A Greasy Loop Between Charged Neighbours: Designing a Small Binder for a Nucleoside Enzyme

Some protein surfaces ask a binder for one kind of chemistry. This one asks for several at once. At its centre is a loop of two phenylalanines followed by two prolines, with a tryptophan nearby: a greasy, bulky patch that rewards well-fitted nonpolar side chains. Acidic residues lie to one side, lysines sit close to the loop, and exposed backbone wants hydrogen-bonding partners. A binder must cover the grease without leaving the charges and the backbone unanswered.

The target is nucleoside 2-deoxyribosyltransferase from Lactobacillaceae, an enzyme that moves deoxyribose between nucleobases; the sequence shown may be one domain of it. The binder is a 66-residue minibinder made of three helices. Structures and outcomes here are all computed: each change in binding is a prediction, not a measurement.

Target sequence: MLIYNGGDMLSVATQAQKAKENAQLRAMGFEVWSPQEDKEINDKQHQTQESNDHLAELIFEHDTIGMEEADIIIFEVANTNVGTCVEIGQMAQRMRNKAFFPPIYFHSYDIRRTNIPETGDRRSTSINQYLYGAILSLNPKGIQTWDEIVEEVERWL

Starting binder sequence: DEEVRRQGLEAGRRLARQGISIQRAEKYVRMLAEQTLRNNPGITREEVERRLKIYLKAVKEVLRAR

Structure prediction before any mutation:
Amino acid sequence: MLIYNGGDMLSVATQAQKAKENAQLRAMGFEVWSPQEDKEINDKQHQTQESNDHLAELIFEHDTIGMEEADIIIFEVANTNVGTCVEIGQMAQRMRNKAFFPPIYFHSYDIRRTNIPETGDRRSTSINQYLYGAILSLNPKGIQTWDEIVEEVERWL
Amino acid sequence: DEEVRRQGLEAGRRLARQGISIQRAEKYVRMLAEQTLRNNPGITREEVERRLKIYLKAVKEVLRAR
């Protein structure tokens, strides 16, 4: 079973967290497609004039293939991670034509999320409404904790 | 109906590349069907079961041809 583990790769802390997540999923018996590992592993191998000239296109194509090949998809969500937002939009549109939905799960590194009101006029860390609509179209549970996701993906083994 | 079968053939080829047994592939596809029923309030169980019959048959055809 192949898991696509997507999300923010723009800081040392998020890279370290993704590495722990990938190791945990692999220890459970999953194969993992991780954009972070792909970019880090392949930078030296793809440092040609040609690969540098088309890096954005290669990233988009490679991550798209990963999401297509995966049996389970996990996204770390942040308003500021525009790449992941594009990926979520790709999945929301693609799933409209699917006979069956693959399991897609969402979590956030914002540690405040479980303790902050998500409704009413006192919301302080809301997800963009359009982005959240796409998330709910893919999983009505919305954003879960990492531990909740791990418990759910274990059932797919 | 043609589209459901086409997607089942595609899923079967993907699962075959992973070396998934027919038994494990059937478990996965049946779990997909139950998830689709839970996540899509506009679809009936009857429609999900109709799709499952076509889709799972296509998946198994691919895996048996290995």
């Amino acid at each position: 079973m192949l898991i696509y583990n997507g999300g923010d790769m723009l800081s040392v802390a998020t890279q370290a967290q993704k590495a722990k997540e990938n190791a945990q999923l692999r220890a459970m018996g999953f194969e993992v497609w991780s954009p972070q590992e792909d970019k880090e592993i392949n930078d030296k191998q793809h440092q040609t004039q040609e690969s540098n000239d088309h890096l954005a296109e290669l990233i988009f194509e490679h991550d798209t293939i990963g999401m297509e090949e995966a049996d389970i998809i996990i996204f770390e969500v942040a308003n500021t991670n525009v790449g992941t937002c594009v990926e979520i939009g790709q999945m929301a549109q693609r799933m409209r034509n699917k006979a069956f939905f693959p399991p897609i799960y969402f979590h956030s590194y914002d540690i405040r999320r479980t303790n902050i009101p998500e409704t009413g006029d006192r919301r302080s860390t809301s997800i963009n409404q359009y982005l959240y609509g796409a998330i709910l179209s893919l999983n009505p549970k919305g954003i879960q904790t990492w531990d909740e996701i791990v418990e759910e993906v274990e059932r797919w083994l | 109906d043609e589209e459901v079968r086409r997607q089942g053939l595609e899923a079967g080829r993907r699962l075959a590349r992973q070396g998934i047994s027919i038994q494990r592939a059937e478990k996965y596809v049946r779990m997909l069907a139950e998830q689709t029923l839970r996540n899509n309030p506009g679809i009936t169980r009857e429609e999900v079961e109709r799709r499952l019959k076509i889709y799972l048959k296509a998946v198994k055809e691919v895996l048996r041809a290995r």

In the starting model, the binder's helix 2 covered the greasy patch, with Leu32, Ala33 and Thr36 against the target's Phe100 and Met31 and Tyr28 against its Trp156. Helix 1 supplied Arg14 and Arg17, which formed salt bridges with the target's Asp71 and Glu69. From helix 3, Arg51 hydrogen-bonded to the backbone of the target's Ala99. Each variant below was built on the best design so far, called the parent.

The first variant carried Arg38Glu, on helix 2. It was predicted to boost binding and became the new parent. Neither the arginine nor the glutamate made a steady contact with the target, so the contacts don't explain the gain.

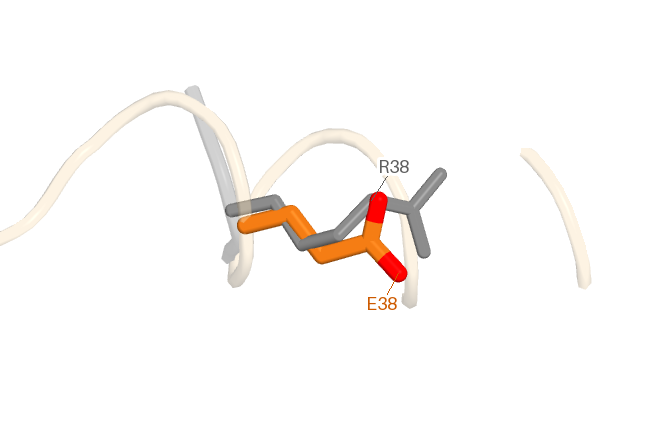
Close-up of Arg38Glu, with the old side chain in gray and the new one in orange; no target residue is close enough to be drawn in blue. Only one of the repeated predictions is pictured each time, with dashes for its possible hydrogen bonds; only those that persist from model to model count as bonds in the text.

Next came Val48Leu, on helix 3. This substitution was predicted to diminish binding, and the parent stayed. Valine had made only slight contact with the target's Phe100, while leucine pressed against it more fully. More contact did not mean a better prediction here; perhaps the larger side chain fitted less comfortably.

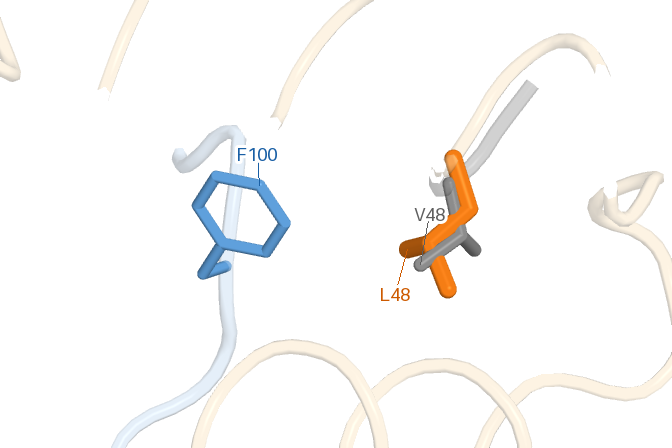
Close-up of Val48Leu beside the target's Phe100.

Leu32Asn changed a residue in the middle of helix 2. The variant was predicted to bind less well than the parent, so it was set aside. Leu32 had rested against the target's Phe100 and Trp156; Asn32 lost both and touched Phe101 instead. New hydrogen bonds from the binder's Lys27 and Asn39 to the target's backbone did not make up for it. A likely reason is that a polar amide is a poor match for such a greasy surface.

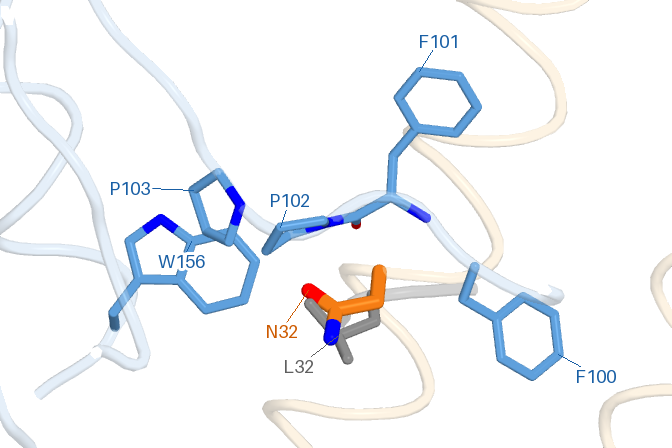
Close-up of Leu32Asn with the target's Phe100, Phe101, Pro102, Pro103 and Trp156.

The following variant combined Tyr28Phe/Ile43Val/Val48Ala. Together these were predicted to diminish binding, and the parent was kept. Phe28 still lay against the target's Met1, Asp71 and Trp156, but without a hydroxyl it lost the hydrogen bond to the backbone of Asp71. The binder's Arg14 also lost its salt bridge with Asp71 and came near the like-charged Lys98. Residue 43 had no steady contact either way, and residue 48 touched Phe100 only lightly in both versions. The lost polar contacts may have contributed, but the three substitutions can't be separated.

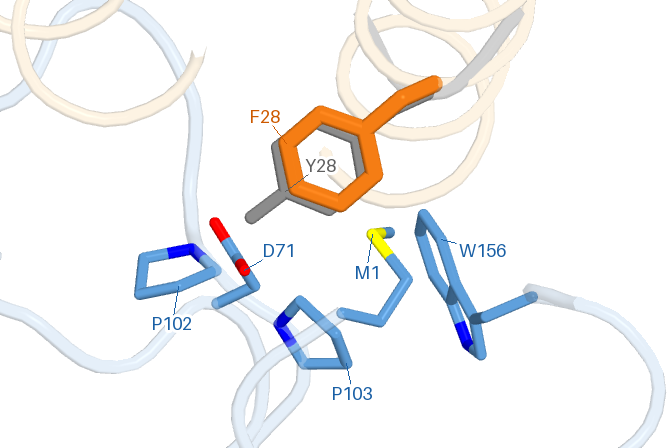
Close-up of Tyr28Phe with the target's Met1, Asp71, Pro102, Pro103 and Trp156.

Tyr28Phe appeared again in Tyr28Phe/Gln35Asn/Leu52Phe. This variant, too, was predicted to weaken binding, leaving the parent in place. The hydrogen bond from residue 28 and the salt bridge from Arg14 were again missing. Asn35 kept hydrogen bonds to the target's backbone but no longer touched Pro103, and Phe52 had less contact with Phe100 than Leu52 had. Any of these losses could matter, and the variant does not say which did.

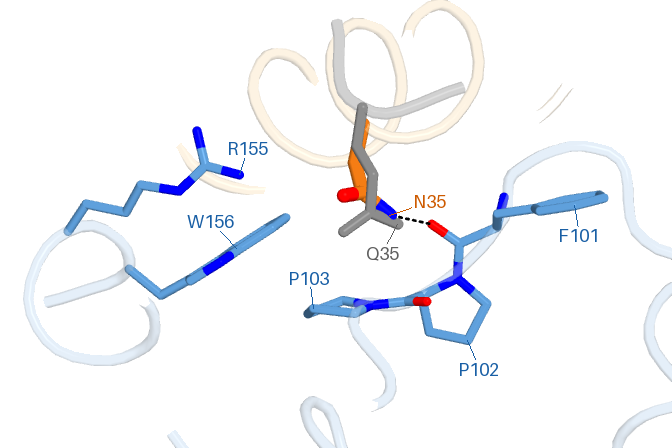
Close-up of Gln35Asn with the target's Phe101, Pro102, Pro103, Arg155 and Trp156.

On helix 1, Gln7Glu was tried alone. It was predicted to boost binding, and the variant became the new parent. Gln7 had lain against the target's Lys98 and hydrogen-bonded to the backbone of Asn97 and Ala99. Glu7 kept its place by Lys98 and its bond to Ala99, but lost the one to Asn97. The likeliest benefit is charge: a negative side chain suits a spot beside a lysine.

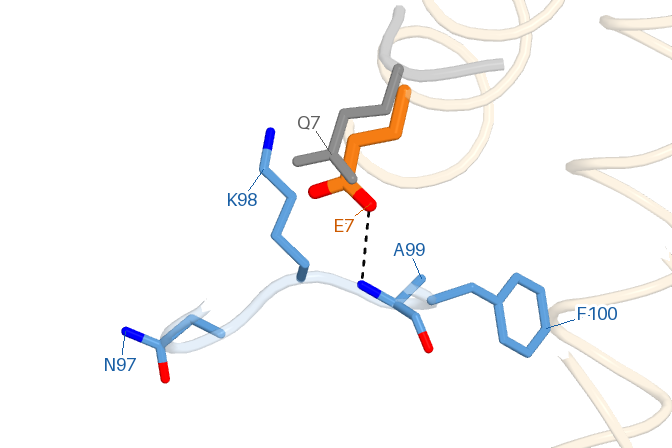
Close-up of Gln7Glu with the target's Asn97, Lys98, Ala99 and Phe100.

Position 32 came up again with Leu32Val. The variant was predicted to diminish binding, and the parent carried on. Val32 still touched the target's Phe100 and Trp156, so the same partners were present. Valine is smaller than leucine, though, and probably filled the space between them less completely.

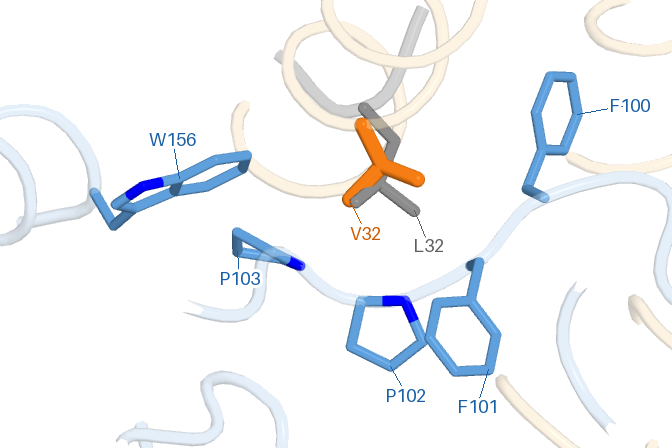
Close-up of Leu32Val with the target's Phe100, Phe101, Pro102, Pro103 and Trp156.

Three arginines changed together in Arg14Lys/Arg17Pro/Arg51Leu. The combination was predicted to bind less well, so the parent remained. Lys14 lost the salt bridge with the target's Asp71, Pro17 lost the one with Glu69, and Leu51 gave up its hydrogen bond to the backbone of Ala99 while still touching Phe100. A new salt bridge between the binder's Glu10 and the target's Lys98 did not offset this. Lost charge pairing is a plausible cause, though proline can also disturb a helix, and the shares can't be divided.

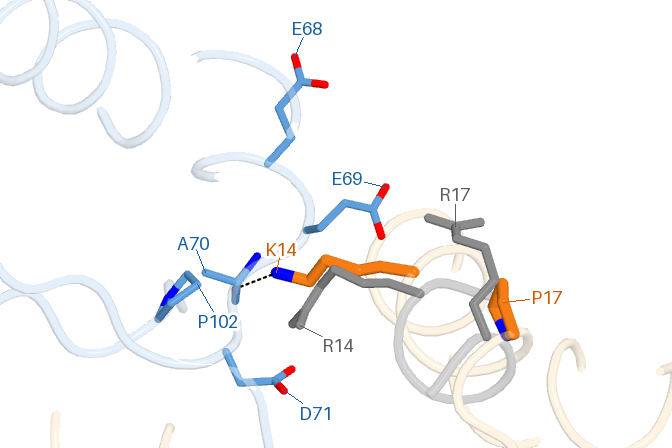
Close-up of Arg14Lys and Arg17Pro with the target's Glu68, Glu69, Ala70, Asp71 and Pro102.

Asn39Tyr placed a large aromatic residue towards the end of helix 2. It was predicted to leave binding about the same, and the parent was retained. Asn39 had rested on the target's Pro140; Tyr39 did so too, and added contact and a hydrogen bond with Asn139. The contacts don't show why these additions brought no clear gain.

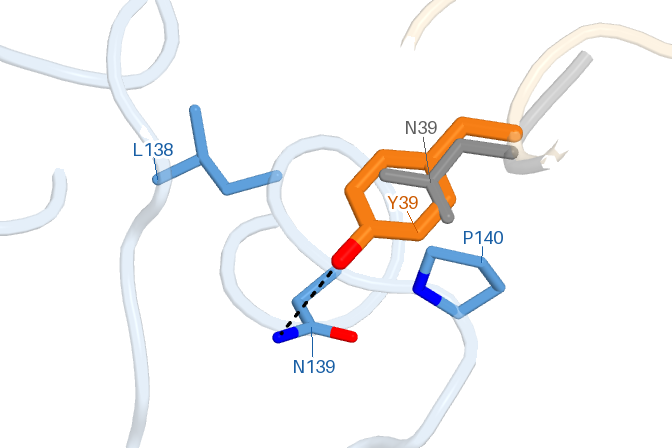
Close-up of Asn39Tyr with the target's Leu138, Asn139 and Pro140.

Gln18Arg, near the end of helix 1, put a positive charge close to the target's acidic residues. Predicted binding was essentially unchanged, and the parent was not replaced. Gln18 had hydrogen-bonded to Asp71 and to the backbone of Glu69. Arg18 exchanged these for a salt bridge with Asp71 and contact with Leu2. One set of favourable contacts may simply have replaced another.

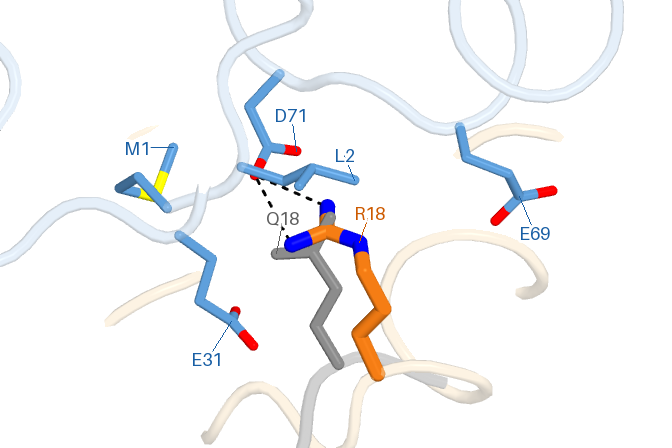
Close-up of Gln18Arg with the target's Met1, Leu2, Glu31, Glu69 and Asp71.

Tyr28Met tested position 28 by itself. It was predicted to diminish binding by a large margin, and the parent stood. Met28 touched the target's Met1 but lost contact with Asp71 and Trp156, along with the hydrogen bond to the backbone of Asp71. Hydrogen bonds from the binder's Arg14 and Lys27 disappeared as well. Methionine has neither an aromatic ring nor a hydroxyl, which probably explains much of the loss.

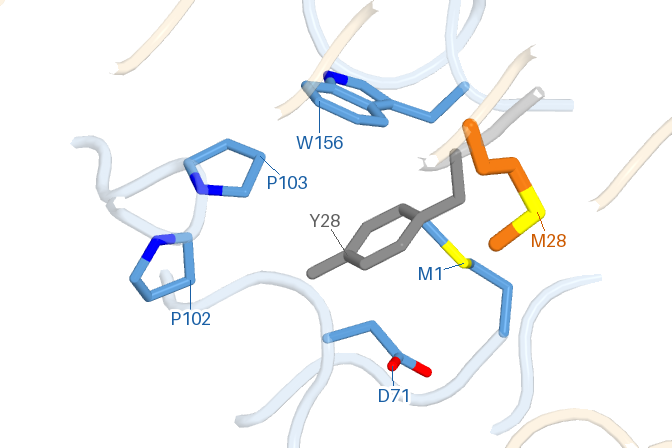
Close-up of Tyr28Met with the target's Met1, Asp71, Pro102, Pro103 and Trp156.

Val4Tyr/Arg17Ile/Arg24Tyr altered helix 1 at two points and helix 2 at one. The variant was predicted to bind far less well, and the parent was kept. Tyr4 still touched the target's Ala99, and Tyr24 gained contacts with Met1 and Leu157 plus a hydrogen bond to the backbone of Trp156. Ile17, however, could not form Arg17's salt bridge with Glu69. That loss is a reasonable suspect, but the trial does not isolate it.

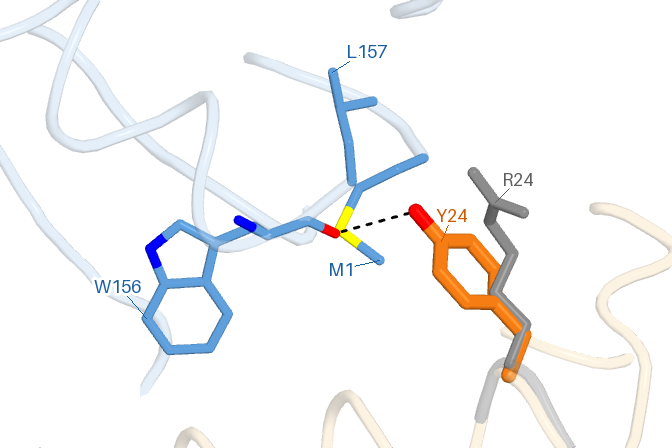
Close-up of Arg24Tyr with the target's Met1, Trp156 and Leu157.

Gln18Arg and Asn39Tyr returned, this time with a third substitution, as Ala11Asn/Gln18Arg/Asn39Tyr. The trio was predicted to boost binding and became the new parent. Arg18 now formed salt bridges with both Glu31 and Asp71 of the target, and Tyr39 again bonded to Asn139. The binder's Glu38 also paired with the target's Lys141. Asn11 made no steady contact with the target. Since Gln18Arg and Asn39Tyr had each made little difference alone, the gain may come from the combination or from Asn11; the contacts can't settle it.

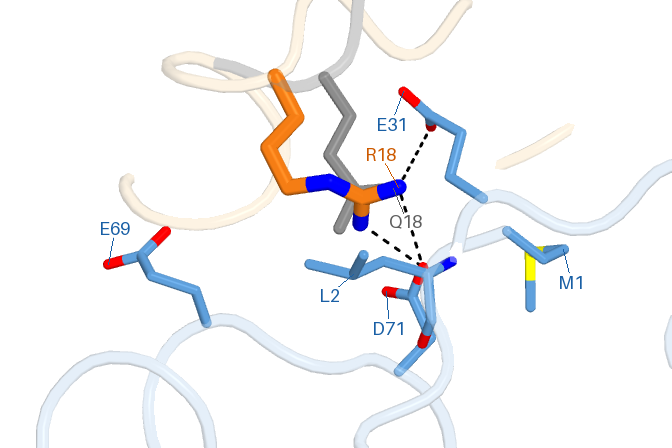
Close-up of Gln18Arg in the triple variant, with the target's Met1, Leu2, Glu31, Glu69 and Asp71.

Arg66Gln changed the last residue of the chain. It was predicted to make no real difference, so the parent was left as it was. Neither side chain made a steady contact with the target, which fits the flat result.

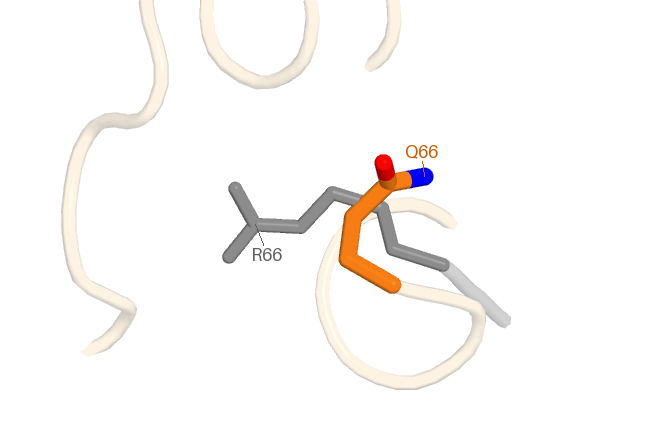
Close-up of Arg66Gln; no target residue is close enough to be drawn.

Arg14Trp replaced a charged residue on helix 1 with a bulky aromatic one. It was predicted to diminish binding, and the parent held its place. Arg14 had formed a salt bridge with the target's Asp71 and hydrogen bonds to the backbone of Glu69 and Ala70; Trp14 kept only contact with Glu69. Tryptophan carries no charge to answer this acidic patch, which is the probable reason.

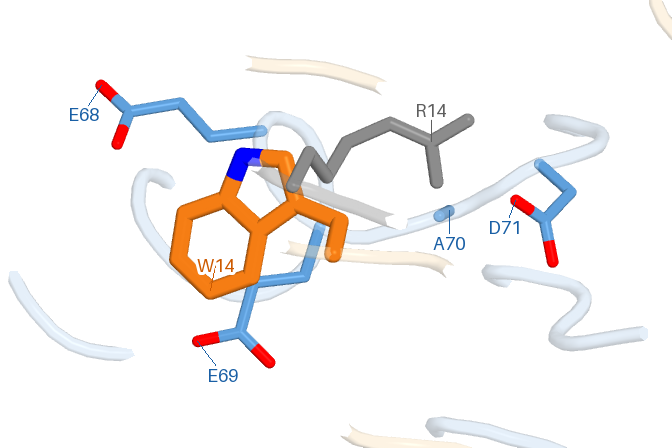
Close-up of Arg14Trp with the target's Glu68, Glu69, Ala70 and Asp71.

Leu32Tyr gave position 32 a large aromatic side chain. The variant was predicted to bind far less well than the parent and was not carried forward. Tyr32 reached more of the loop, touching the target's Phe100, Phe101, Pro102 and Pro103, but lost Trp156. The binder's Tyr28 also lost its contact with Trp156 and its hydrogen bond to the backbone of Asp71. The added bulk probably disturbed neighbouring contacts.

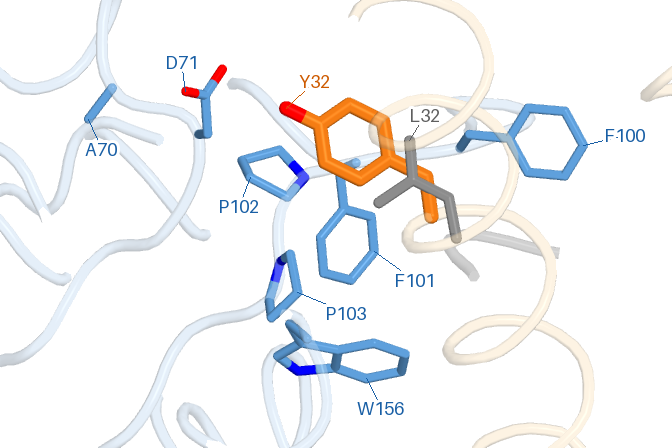
Close-up of Leu32Tyr with the target's Ala70, Asp71, Phe100, Phe101, Pro102, Pro103 and Trp156.

Gln35Lys, also on helix 2, was predicted to leave binding much as it was, and the parent remained. Lys35 kept both the hydrogen bond to the backbone of the target's Phe101 and the contact with Pro103. Keeping those contacts may be why the swap made so little difference.

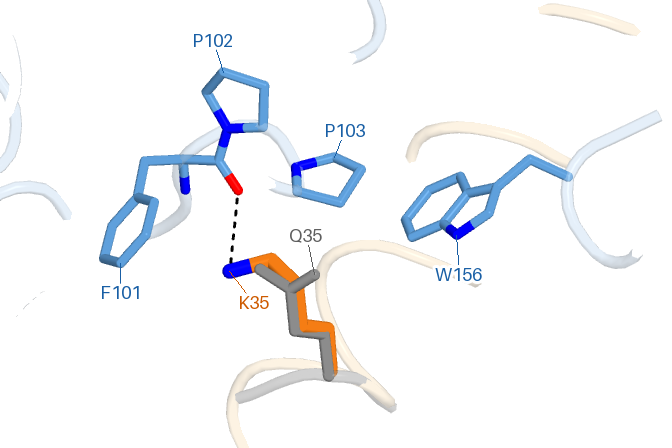
Close-up of Gln35Lys with the target's Phe101, Pro102, Pro103 and Trp156.

The best design was therefore the Ala11Asn/Gln18Arg/Asn39Tyr variant, which also carried the earlier Arg38Glu and Gln7Glu. It was predicted to bind far better than the starting design.

Final binder sequence: DEEVRREGLENGRRLARRGISIQRAEKYVRMLAEQTLEYNPGITREEVERRLKIYLKAVKEVLRAR

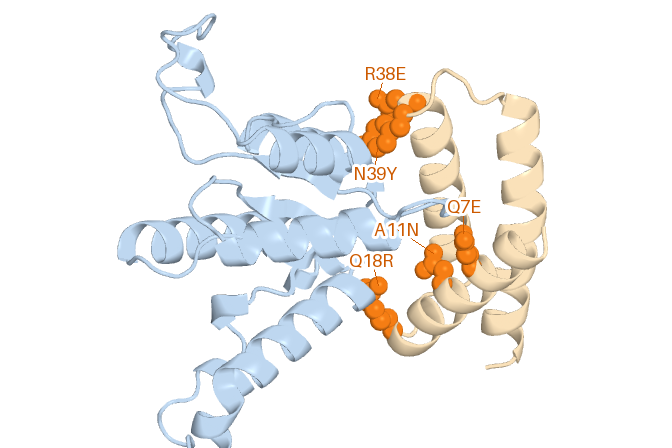
The whole final complex, with the target in pale blue, the binder in pale orange and the side chains that differ from the start as orange spheres.

What does this target want from a binder? The predictions favor a closely fitted nonpolar side chain at position 32, facing the target's Phe100 and Trp156. Leucine did better there than polar asparagine, smaller valine or bulkier tyrosine, each tried alone. Position 28 favors tyrosine, which offers both a ring and a hydroxyl. Methionine alone was much worse, and phenylalanine appeared only in weaker combinations.

Facing the acidic patch, position 14 favors arginine: tryptophan alone was worse, and lysine was worse in company. Arginine at 17 also looks worth keeping, though its replacements were never tested alone, and the same caution applies to Arg51. Beside Lys98, position 7 favors glutamate over glutamine. Glutamate also did better than arginine at 38, though its pairing with Lys141 appeared only later and can't explain the first gain.

Other positions are more forgiving. Glutamine and lysine are about equal at 35, where either can bond to the loop's backbone. Arginine at 18 and tyrosine at 39 showed their value only alongside Asn11. At 48, valine is favored over leucine, a reminder that more contact is not always better. The changes to avoid are polar groups or ill-fitting bulk against the greasy loop, and the loss of positive charge beside the acidic patch.